# Nanobody edits against an Acidimicrobiales Hsp90 ATPase activator homologue

The target was the Activator of Hsp90 ATPase homologue 1/2-like C-terminal domain-containing protein from Acidimicrobiales.

Target sequence: MSTFPSTPTGRVVTTGAGARLVIERTFKASIEDVWASLTEPDRLARWYGTLVGAARPGETVMVTMTAEEDAVAEPARILACDPPHRFVVEVGVQDPPWHLSVDLVETEGVTTMTFVQTLTDDVDVSDVGPGWEFYADRLTAALSGGVMPDWDADGYLDELSPHYARQRP

Starting nanobody, numbered sequentially like the target: QVQLQESGGGLVQPGGSLRLSCAASGDIIRLKTMGWYRQSPGKQRELVATIINLPGFDHVYSVKGRFTISRENAKNAWYLQMNSLKPEDTGVYYCHAVDRKGVESWGQGTQVTVSS

Predicted starting complex, target first:
């Protein structure tokens, strides 16, 4: 069993177009299985939260992150969906909403996921980065049938915030 | 328990703006919620705006569209921007926080008066 948190894979990339949080993870699973875990309501509920609505480009779904008791539904507008390889969403009611993308590539039974969040000045990556590492570890556990990490008990913020704080754009 | 101190209250004319600040004694990224309440004369204390700190995501809620809550982690502070103020917005405004153990903290309050 892997200990939690996993060694962080995320990095902040800054270009002329702005800063992005990039997290790359590998899973010993088919691309179809990883895609299903990211997009199908029954699968997503195992590790991330509930999804309500039609997940098609131009549509908005409602997502509730059920790892926390106080979670409320947030809108996620689907900008692109190319199964089983890529989706792009805008999440939340804030302006601008969070812009997130996921790309999947499989080689010989191992799927690599590249997650990207566009960073705006109001986003503190030392808070957000540990959060995405937490959910990436939960996805790994869901795909493998392993033990789910706990945000507080496994110390995600304390353990991972320094890694991301050093990378603030 | 985090200690909270409000500032930025005062007298303002109708249609004006104020920005309230809440300074926290500890690292606010460790808080579960950060928010603002108010108490108008003769009424009970009521929620104005809140930030719920979820893993990797903030949920932001404000009762009135004229009011915007925001946070600044580097300064251990959060804010309430109040625009287009009306006389009914008069009251004492309190910052409020809940840590991840469920412990609540309140500021002492700052008076906002909207009057000609």
């Amino acid at each position: 069993m892997s200990t939690f948190p996993s060694t962080p894979t995320g990095r902040v990339v800054t270009t002329g177009a702005g800063a992005r949080l990039v997290i790359e993870r590998t899973f010993k699973a088919s691309i179809e299985d990883v895609w299903a875990s990211l997009t199908e309501p029954d699968r997503l509920a195992r590790w991330y939260g509930t999804l309500v609505g039609a997940a098609r480009p131009g549509e908005t779904v409602m997502v509730t992150m059920t790892a926390e008791e106080d979670a409320v539904a947030e809108p996620a507008r689907i900008l692109a969906c190319d199964p089983p390889h890529r989706f792009v969403v805008e999440v939340g009611v804030q302006d601008p909403p969070w812009h997130l993308s996921v790309d999947l590539v499989e080689t010989e039974g191992v799927t690599t996921m590249t997650f990207v969040q566009t960073l705006t000045d109001d986003v503190d990556v030392s808070d957000v980065g540990p959060g995405w590492e937490f959910y990436a570890d939960r996805l790994t556990a869901a795909l493998s049938g392993g033990v789910m990490p706990d945000w507080d008990a496994d110390g995600y913020l304390d353990e991972l915030s320094p890694h991301y704080a050093r990378q603030r754009p | 328990q985090v200690q909270l101190q409000e500032s930025g209250g005062g007298l303002v004319q109708p249609g004006g703006s104020l920005r309230l600040s809440c300074a926290a004694s500890g690292d606010i990224i460790r808080l579960k919620t950060m928010g603002w309440y108010r108490q108008s004369p003769g009424k009970q204390r009521e929620l104005v705006a809140t930030i719920i700190n979820l893993p990797g995501f903030d949920h932001v809620y404000s009762v009135k569209g004229r009011f915007t809550i925001s946070r600044e982690n580097a300064k251990n502070a959060w804010y309430l921007q109040m625009n287009s103020l009306k006389p009914e917005d008069t009251g004492v405004y309190y910052c409020h926080a809940v840590d991840r153990k469920g412990v609540e903290s309140w500021g002492q309050g700052t008076q906002v008066t909207v009057s000609s």

All structures and binding effects here came from a prediction model, with no laboratory testing.

## Design 1: Arg30Thr and Lys32Asp

In the predictions, Arg30Thr with Lys32Asp appeared to compromise binding. The parent's CDR1 residues Arg30 and Lys32 formed salt bridges with target Asp158 and Asp70, respectively. The variant had no reliable pose, but removing two positive charges and adding a negative one plausibly suited this acidic surface poorly.

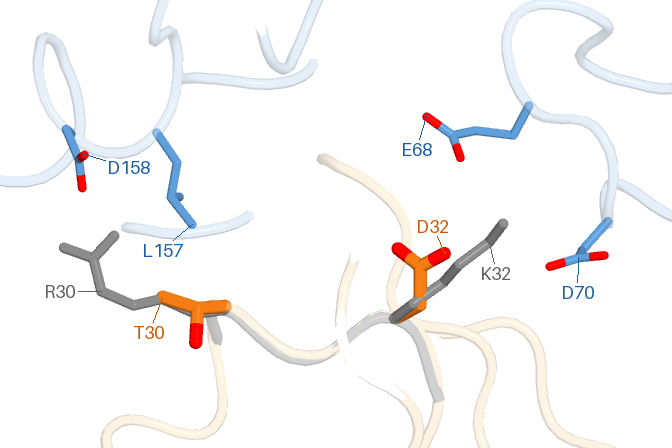
Arg30Thr and Lys32Asp overlaid on the parent's pose near target Asp70 and Asp158, with old side chains gray, new ones orange and target residues blue. Throughout, dashed lines are the polar contacts of just the one model drawn; the text counts only contacts that most of the models share.

## Design 2: Arg30Lys and Arg100Val

The Arg30Lys/Arg100Val mutant was predicted to bind less avidly than the parent. Lysine kept the charge that had paired with target Asp158, whereas valine could not replace CDR3 Arg100's salt bridges to target Glu68 and Asp152. The model could not place the variant confidently, and neither edit could be blamed individually.

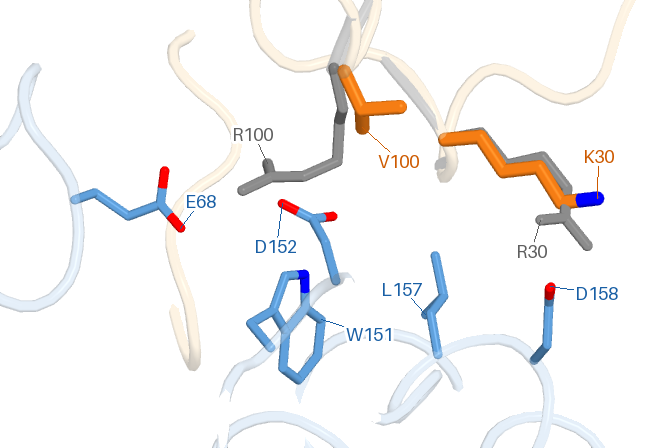
Arg30Lys and Arg100Val overlaid on the parent's pose near target Glu68, Asp152 and Asp158.

## Design 3: Arg100Gln

With Arg100Gln, predicted binding was poorer. Glutamine can hydrogen-bond but has no charge, so this parent probably depended on the salt bridges to target Glu68 and Asp152. The new pose was too uncertain to confirm that.

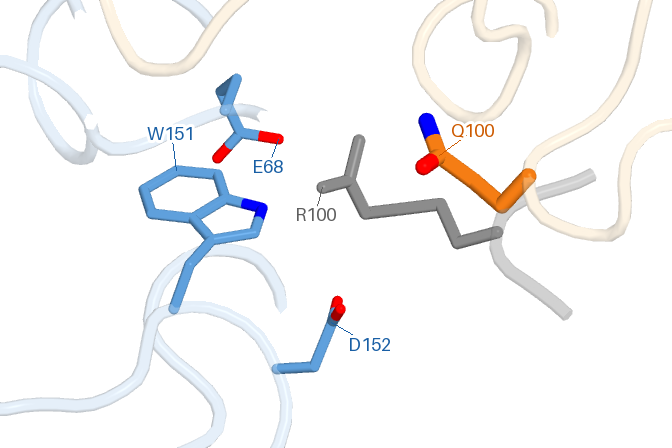
Arg100Gln with target Glu68, Trp151 and Asp152.

## Design 4: Asn53Glu

Asn53Glu was computed to be unfavorable for binding. Asn53, in CDR2, only grazed target Asp127. A glutamate there may have been repelled by that aspartate, although no dependable pose emerged.

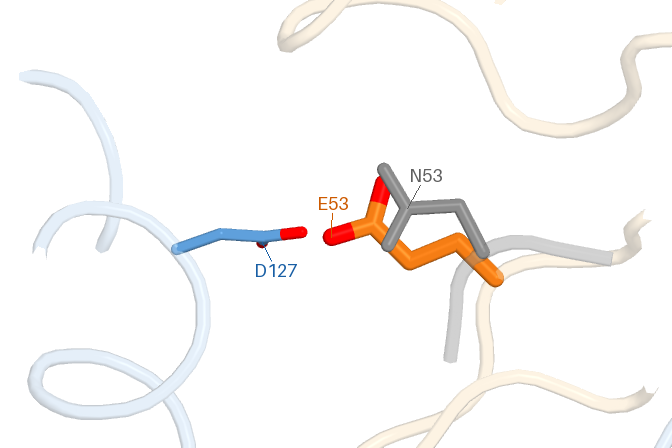
Asn53Glu overlaid on the parent's pose beside target Asp127.

## Design 5: Pro55Met and Gly56His

Together, Pro55Met and Gly56His lowered the predicted affinity. In the parent's CDR2, Pro55 lay against target Glu68, Phe134, Tyr135 and Trp151, while Gly56 skimmed target Trp98, Val128, Gly131 and Trp132. The variant's placement was unresolved. Losing proline's rigidity or crowding this largely hydrophobic patch could each have hurt, so the starting nanobody remained the parent.

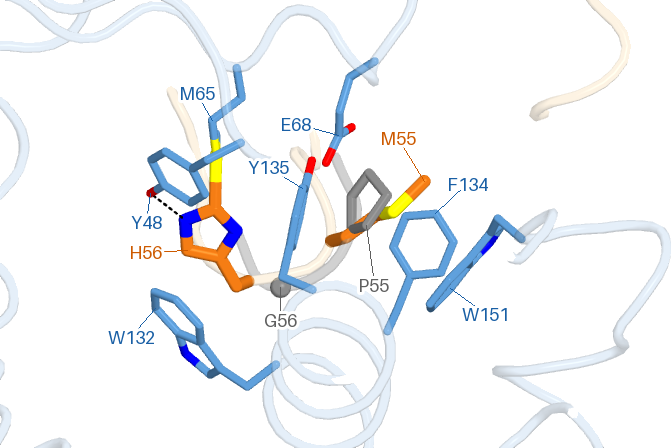
Pro55Met and Gly56His with target Trp132, Phe134, Tyr135 and Trp151.

## Design 6: Gly56Val and Val98Ile

Gly56Val with Val98Ile appeared to boost binding in the model. Where glycine had made little contact, Val56 packed against target Met65, Trp98, Gly131, Trp132 and Tyr135. Binder position 98, in CDR3, had no persistent target contact before or after. Filling the hydrophobic pocket was the likelier explanation, though this design did not separate the edits. Both were carried forward.

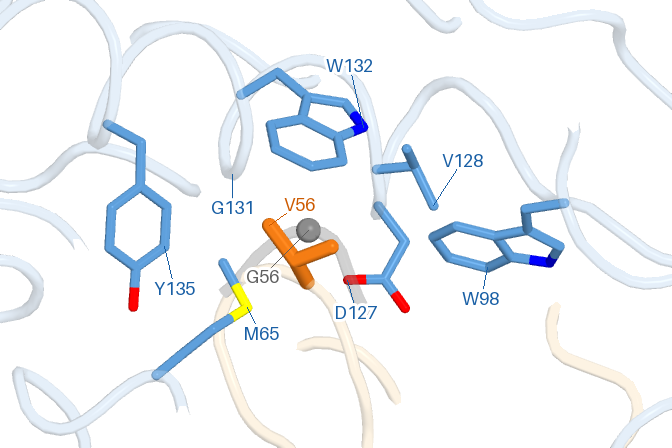
Gly56Val among target Met65, Trp98, Trp132 and Tyr135.

## Design 7: Arg100Gln

On the new parent, the Arg100Gln mutant was expected to bind less avidly. Arg100 had formed a salt bridge with target Asp152, which Gln100 hardly reached, and binder Leu54 also lost contact with target Ala71. Glutamine apparently gave up a charge pair without finding replacement partners.

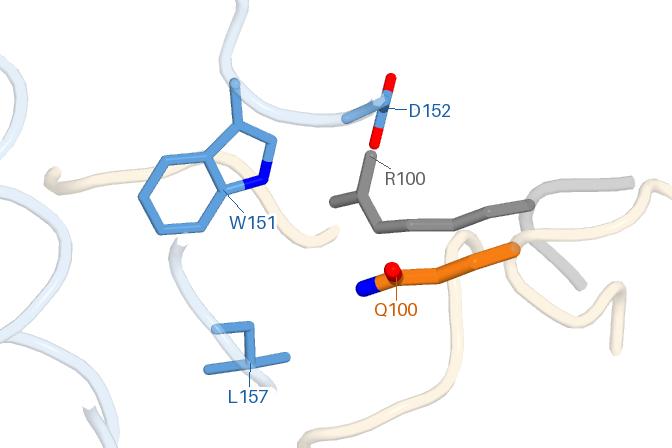
Arg100Gln with target Trp151, Asp152 and Leu157.

## Design 8: Ile29His and Arg30Ser

With Ile29His and Arg30Ser, modelled binding was far poorer. In CDR1, Ile29 had rested against target Asp127 and Leu157, and Arg30 had paired with target Asp158. No trustworthy pose remained, perhaps because nonpolar packing and a salt bridge were disturbed together.

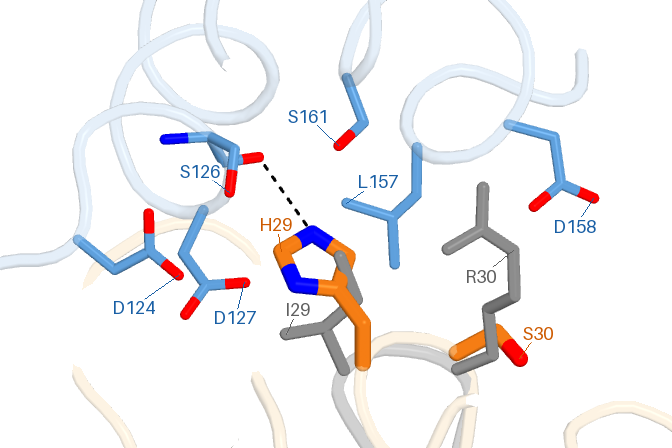
Ile29His and Arg30Ser near target Asp127, Leu157 and Asp158.

## Design 9: Ile29Ala and Pro55Leu

Ile29Ala with Pro55Leu was predicted to be unfavorable for binding. Alanine shortened the side chain that met target Leu157, and leucine replaced the ring lying against target Glu68, Phe134 and Trp151. The pose was uncertain, but since both replacements were nonpolar, shape or loop rigidity may have mattered.

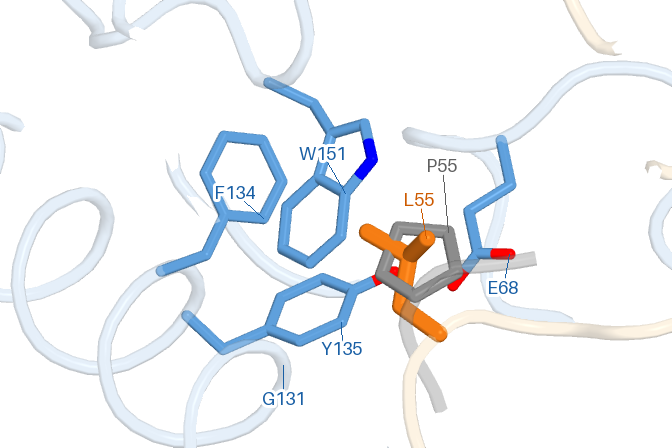
Pro55Leu with target Glu68, Phe134, Tyr135 and Trp151.

## Design 10: Asp58Asn and Arg100Asn

Introduced together, Asp58Asn and Arg100Asn sharply reduced the computed affinity. The first removed a CDR2 negative charge close to target Asp127, and the second removed the charge paired with target Asp152. Any relief from repulsion apparently failed to compensate, though the model found no convincing pose to explain the size of the drop.

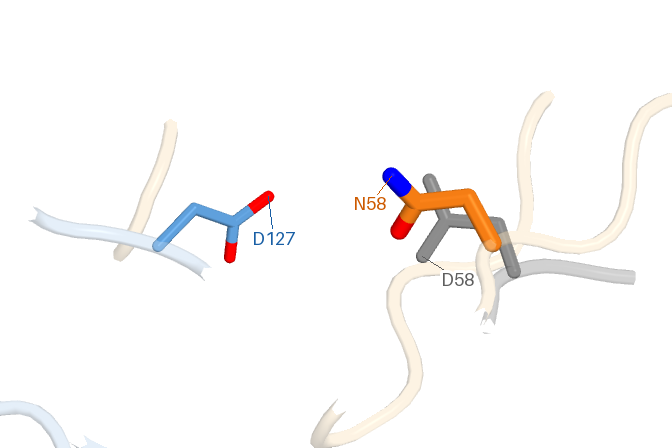
Asp58Asn beside target Asp127.

## Design 11: Leu54Gly

Leu54Gly appeared to improve modelled binding. Leu54, in CDR2, had packed against target Glu68, Asp70 and Ala71, whereas glycine only brushed Glu68. Binder Lys32 gained a salt bridge to target Glu69, His59 a hydrogen bond to target Glu68, and Phe57 contact with target Trp132, while some other packing was lost. Removing a greasy side chain may have let CDR2 settle better against this acidic loop. The edit was kept.

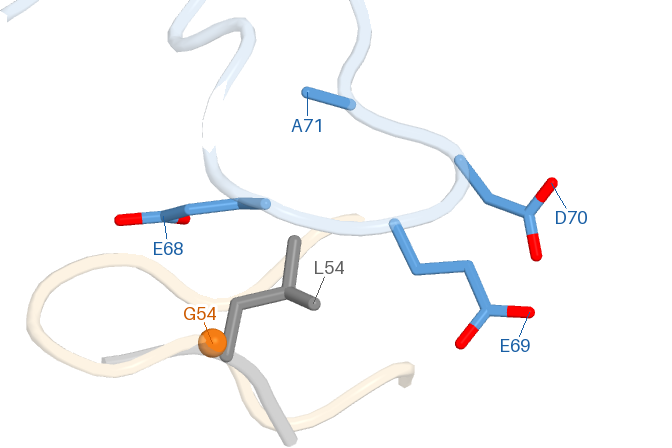
Leu54Gly beside target Glu68, Glu69, Asp70 and Ala71.

## Design 12: Asn53Arg and Phe57Arg

The Asn53Arg/Phe57Arg mutant was predicted to bind more avidly than the parent. Arg53 formed a salt bridge with target Asp127, which asparagine had scarcely contacted. Phe57 had packed against target Met65, Val91, Trp98 and Trp132. Arg57 kept the Trp98 contact and added a salt bridge to target Glu74 and a backbone hydrogen bond to target Glu68.

Arginine probably suited this spot because its long chain can lie against an aromatic ring while its tip reaches an acid. Both edits were carried forward, with their separate contributions unknown.

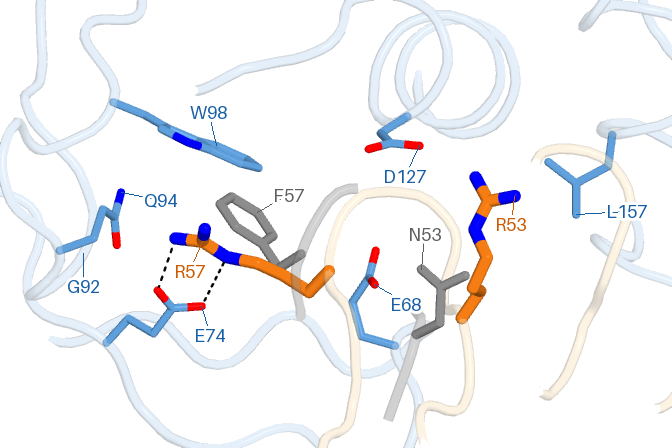
Asn53Arg and Phe57Arg with target Glu68, Glu74, Trp98 and Asp127.

## Design 13: Val56Gly

With Val56Gly, predicted binding was much poorer. Val56 had packed against target Met65, Trp98, Val128, Gly131, Trp132 and Tyr135, and made a backbone hydrogen bond to target Glu68. Glycine left only glancing contacts. This single reversal supported the inference that filling the pocket drove the gain in design 6.

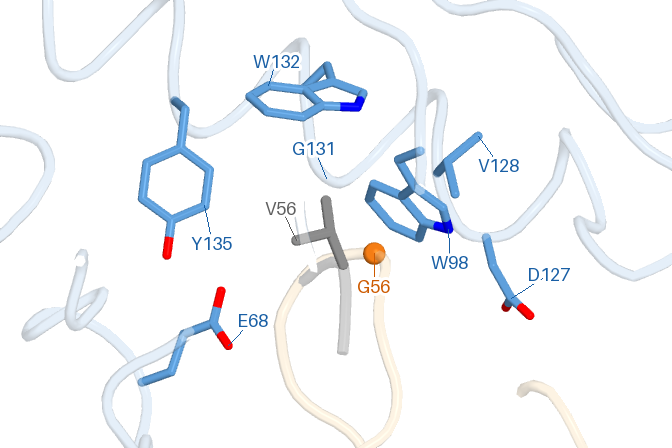
Val56Gly with target Trp98, Val128, Trp132 and Tyr135.

## Design 14: Gly54Arg and Val56Ile

Gly54Arg with Val56Ile was unfavorable for predicted binding. Arg54 added packing against target Glu68 and Glu69 and a hydrogen bond to the Glu69 backbone, while Ile56 kept valine's contacts. However, binder Ile52, Pro55 and Arg57 lost packing against target Glu69, Tyr135 and Glu68, respectively. Extra bulk at either position may have displaced these neighbors.

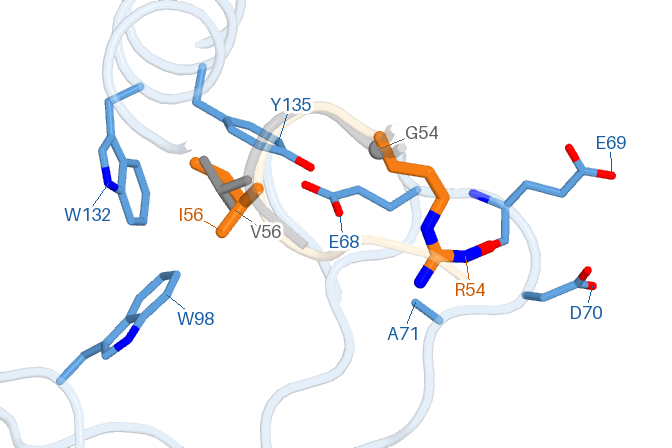
Gly54Arg and Val56Ile with target Glu68, Glu69, Trp98 and Tyr135.

## Design 15: Arg100Gln

Introduced into this parent, Arg100Gln greatly improved the computed affinity. Arg100 had lain against target Asp152 and Gly155, with a salt bridge to target Asp158. Gln100 gave up that bridge but hydrogen-bonded to target Asp152 and to the backbone of target Trp151, Tyr156 and Leu157. Binder Ile29 also gained contacts with target Ser161 and Arg168.

The same edit had lowered predicted binding in designs 3 and 7. The intervening CDR2 changes probably shifted the pose enough for glutamine's amide, both a donor and an acceptor, to reach the target backbone. The edit was kept.

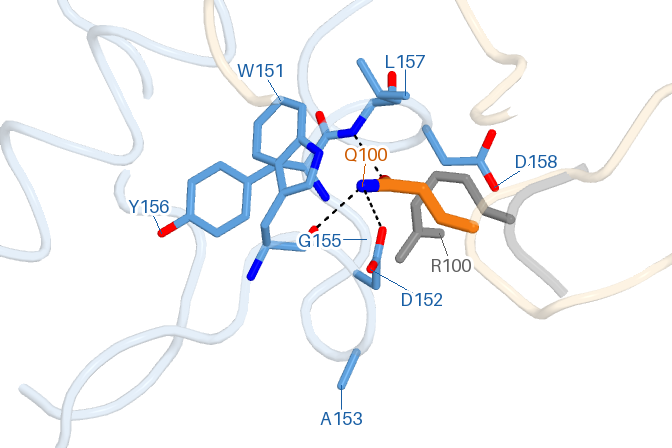
Arg100Gln with target Trp151, Asp152, Tyr156, Leu157 and Asp158.

## Design 16: Gly54Leu and Val56Pro

In the model, Gly54Leu with Val56Pro appeared to compromise binding severely. Leu54 packed against target Glu68. Pro56 retained the pocket contacts but, lacking a backbone NH, lost the hydrogen bond to that glutamate. Binder Ile29 also came away from target Ser126 and Ser161. Both edits may have contributed, since leucine had already fared worse than glycine at position 54.

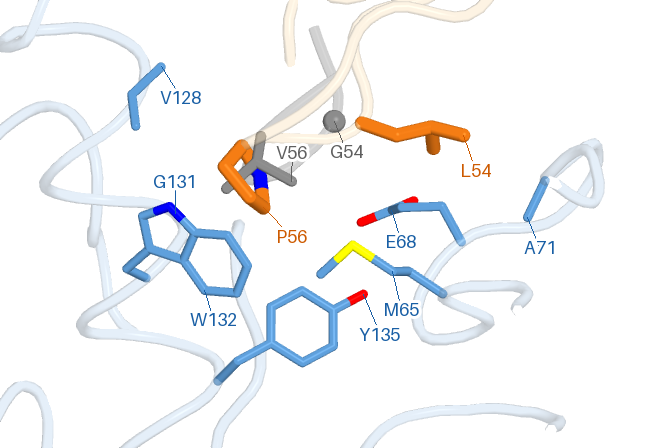
Gly54Leu and Val56Pro with target Met65, Glu68, Trp132 and Tyr135.

## The overall best design

Design 15 was the best, with a confidently modelled interface and far better predicted binding than the start. It carried Asn53Arg, Leu54Gly, Gly56Val, Phe57Arg, Val98Ile and Arg100Gln.

Final sequence: QVQLQESGGGLVQPGGSLRLSCAASGDIIRLKTMGWYRQSPGKQRELVATIIRGPVRDHVYSVKGRFTISRENAKNAWYLQMNSLKPEDTGVYYCHAIDQKGVESWGQGTQVTVSS

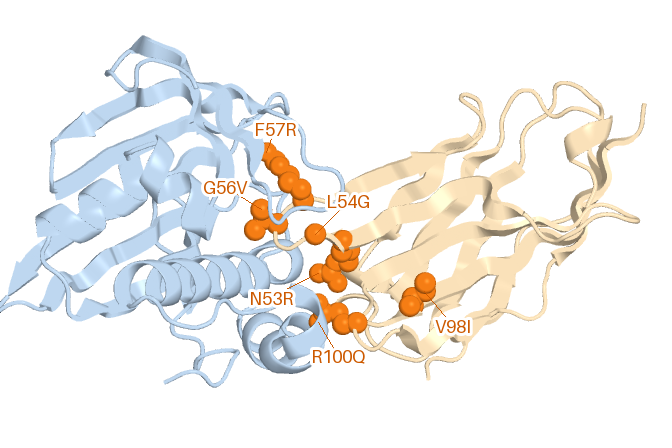
The final complex, with the target pale blue, the binder pale orange and side chains that differ from the start as orange spheres.

## What this target wants from a binder

The predictions favored a compact hydrophobic center in CDR2: Val56 in the pocket around target Trp98 and Trp132, Pro55 against target Phe134, Tyr135 and Trp151, and glycine at binder position 54.

Around it, they favored positive charges facing target acids. Binder Arg30 paired with Asp158, Lys32 with Asp152, Arg53 and framework Arg71 with Asp127, and Arg57 with Glu74. Binder Ile29 supplied further packing, although it, Arg30, Lys32 and Pro55 were only changed alongside other edits. Position 100 depended on context, favoring arginine early and glutamine once it could reach the target backbone around Trp151 to Leu157.

The predictions argued against adding acids near target aspartates, emptying the pocket at binder position 56 and, less certainly, putting proline there or restoring bulk at position 54.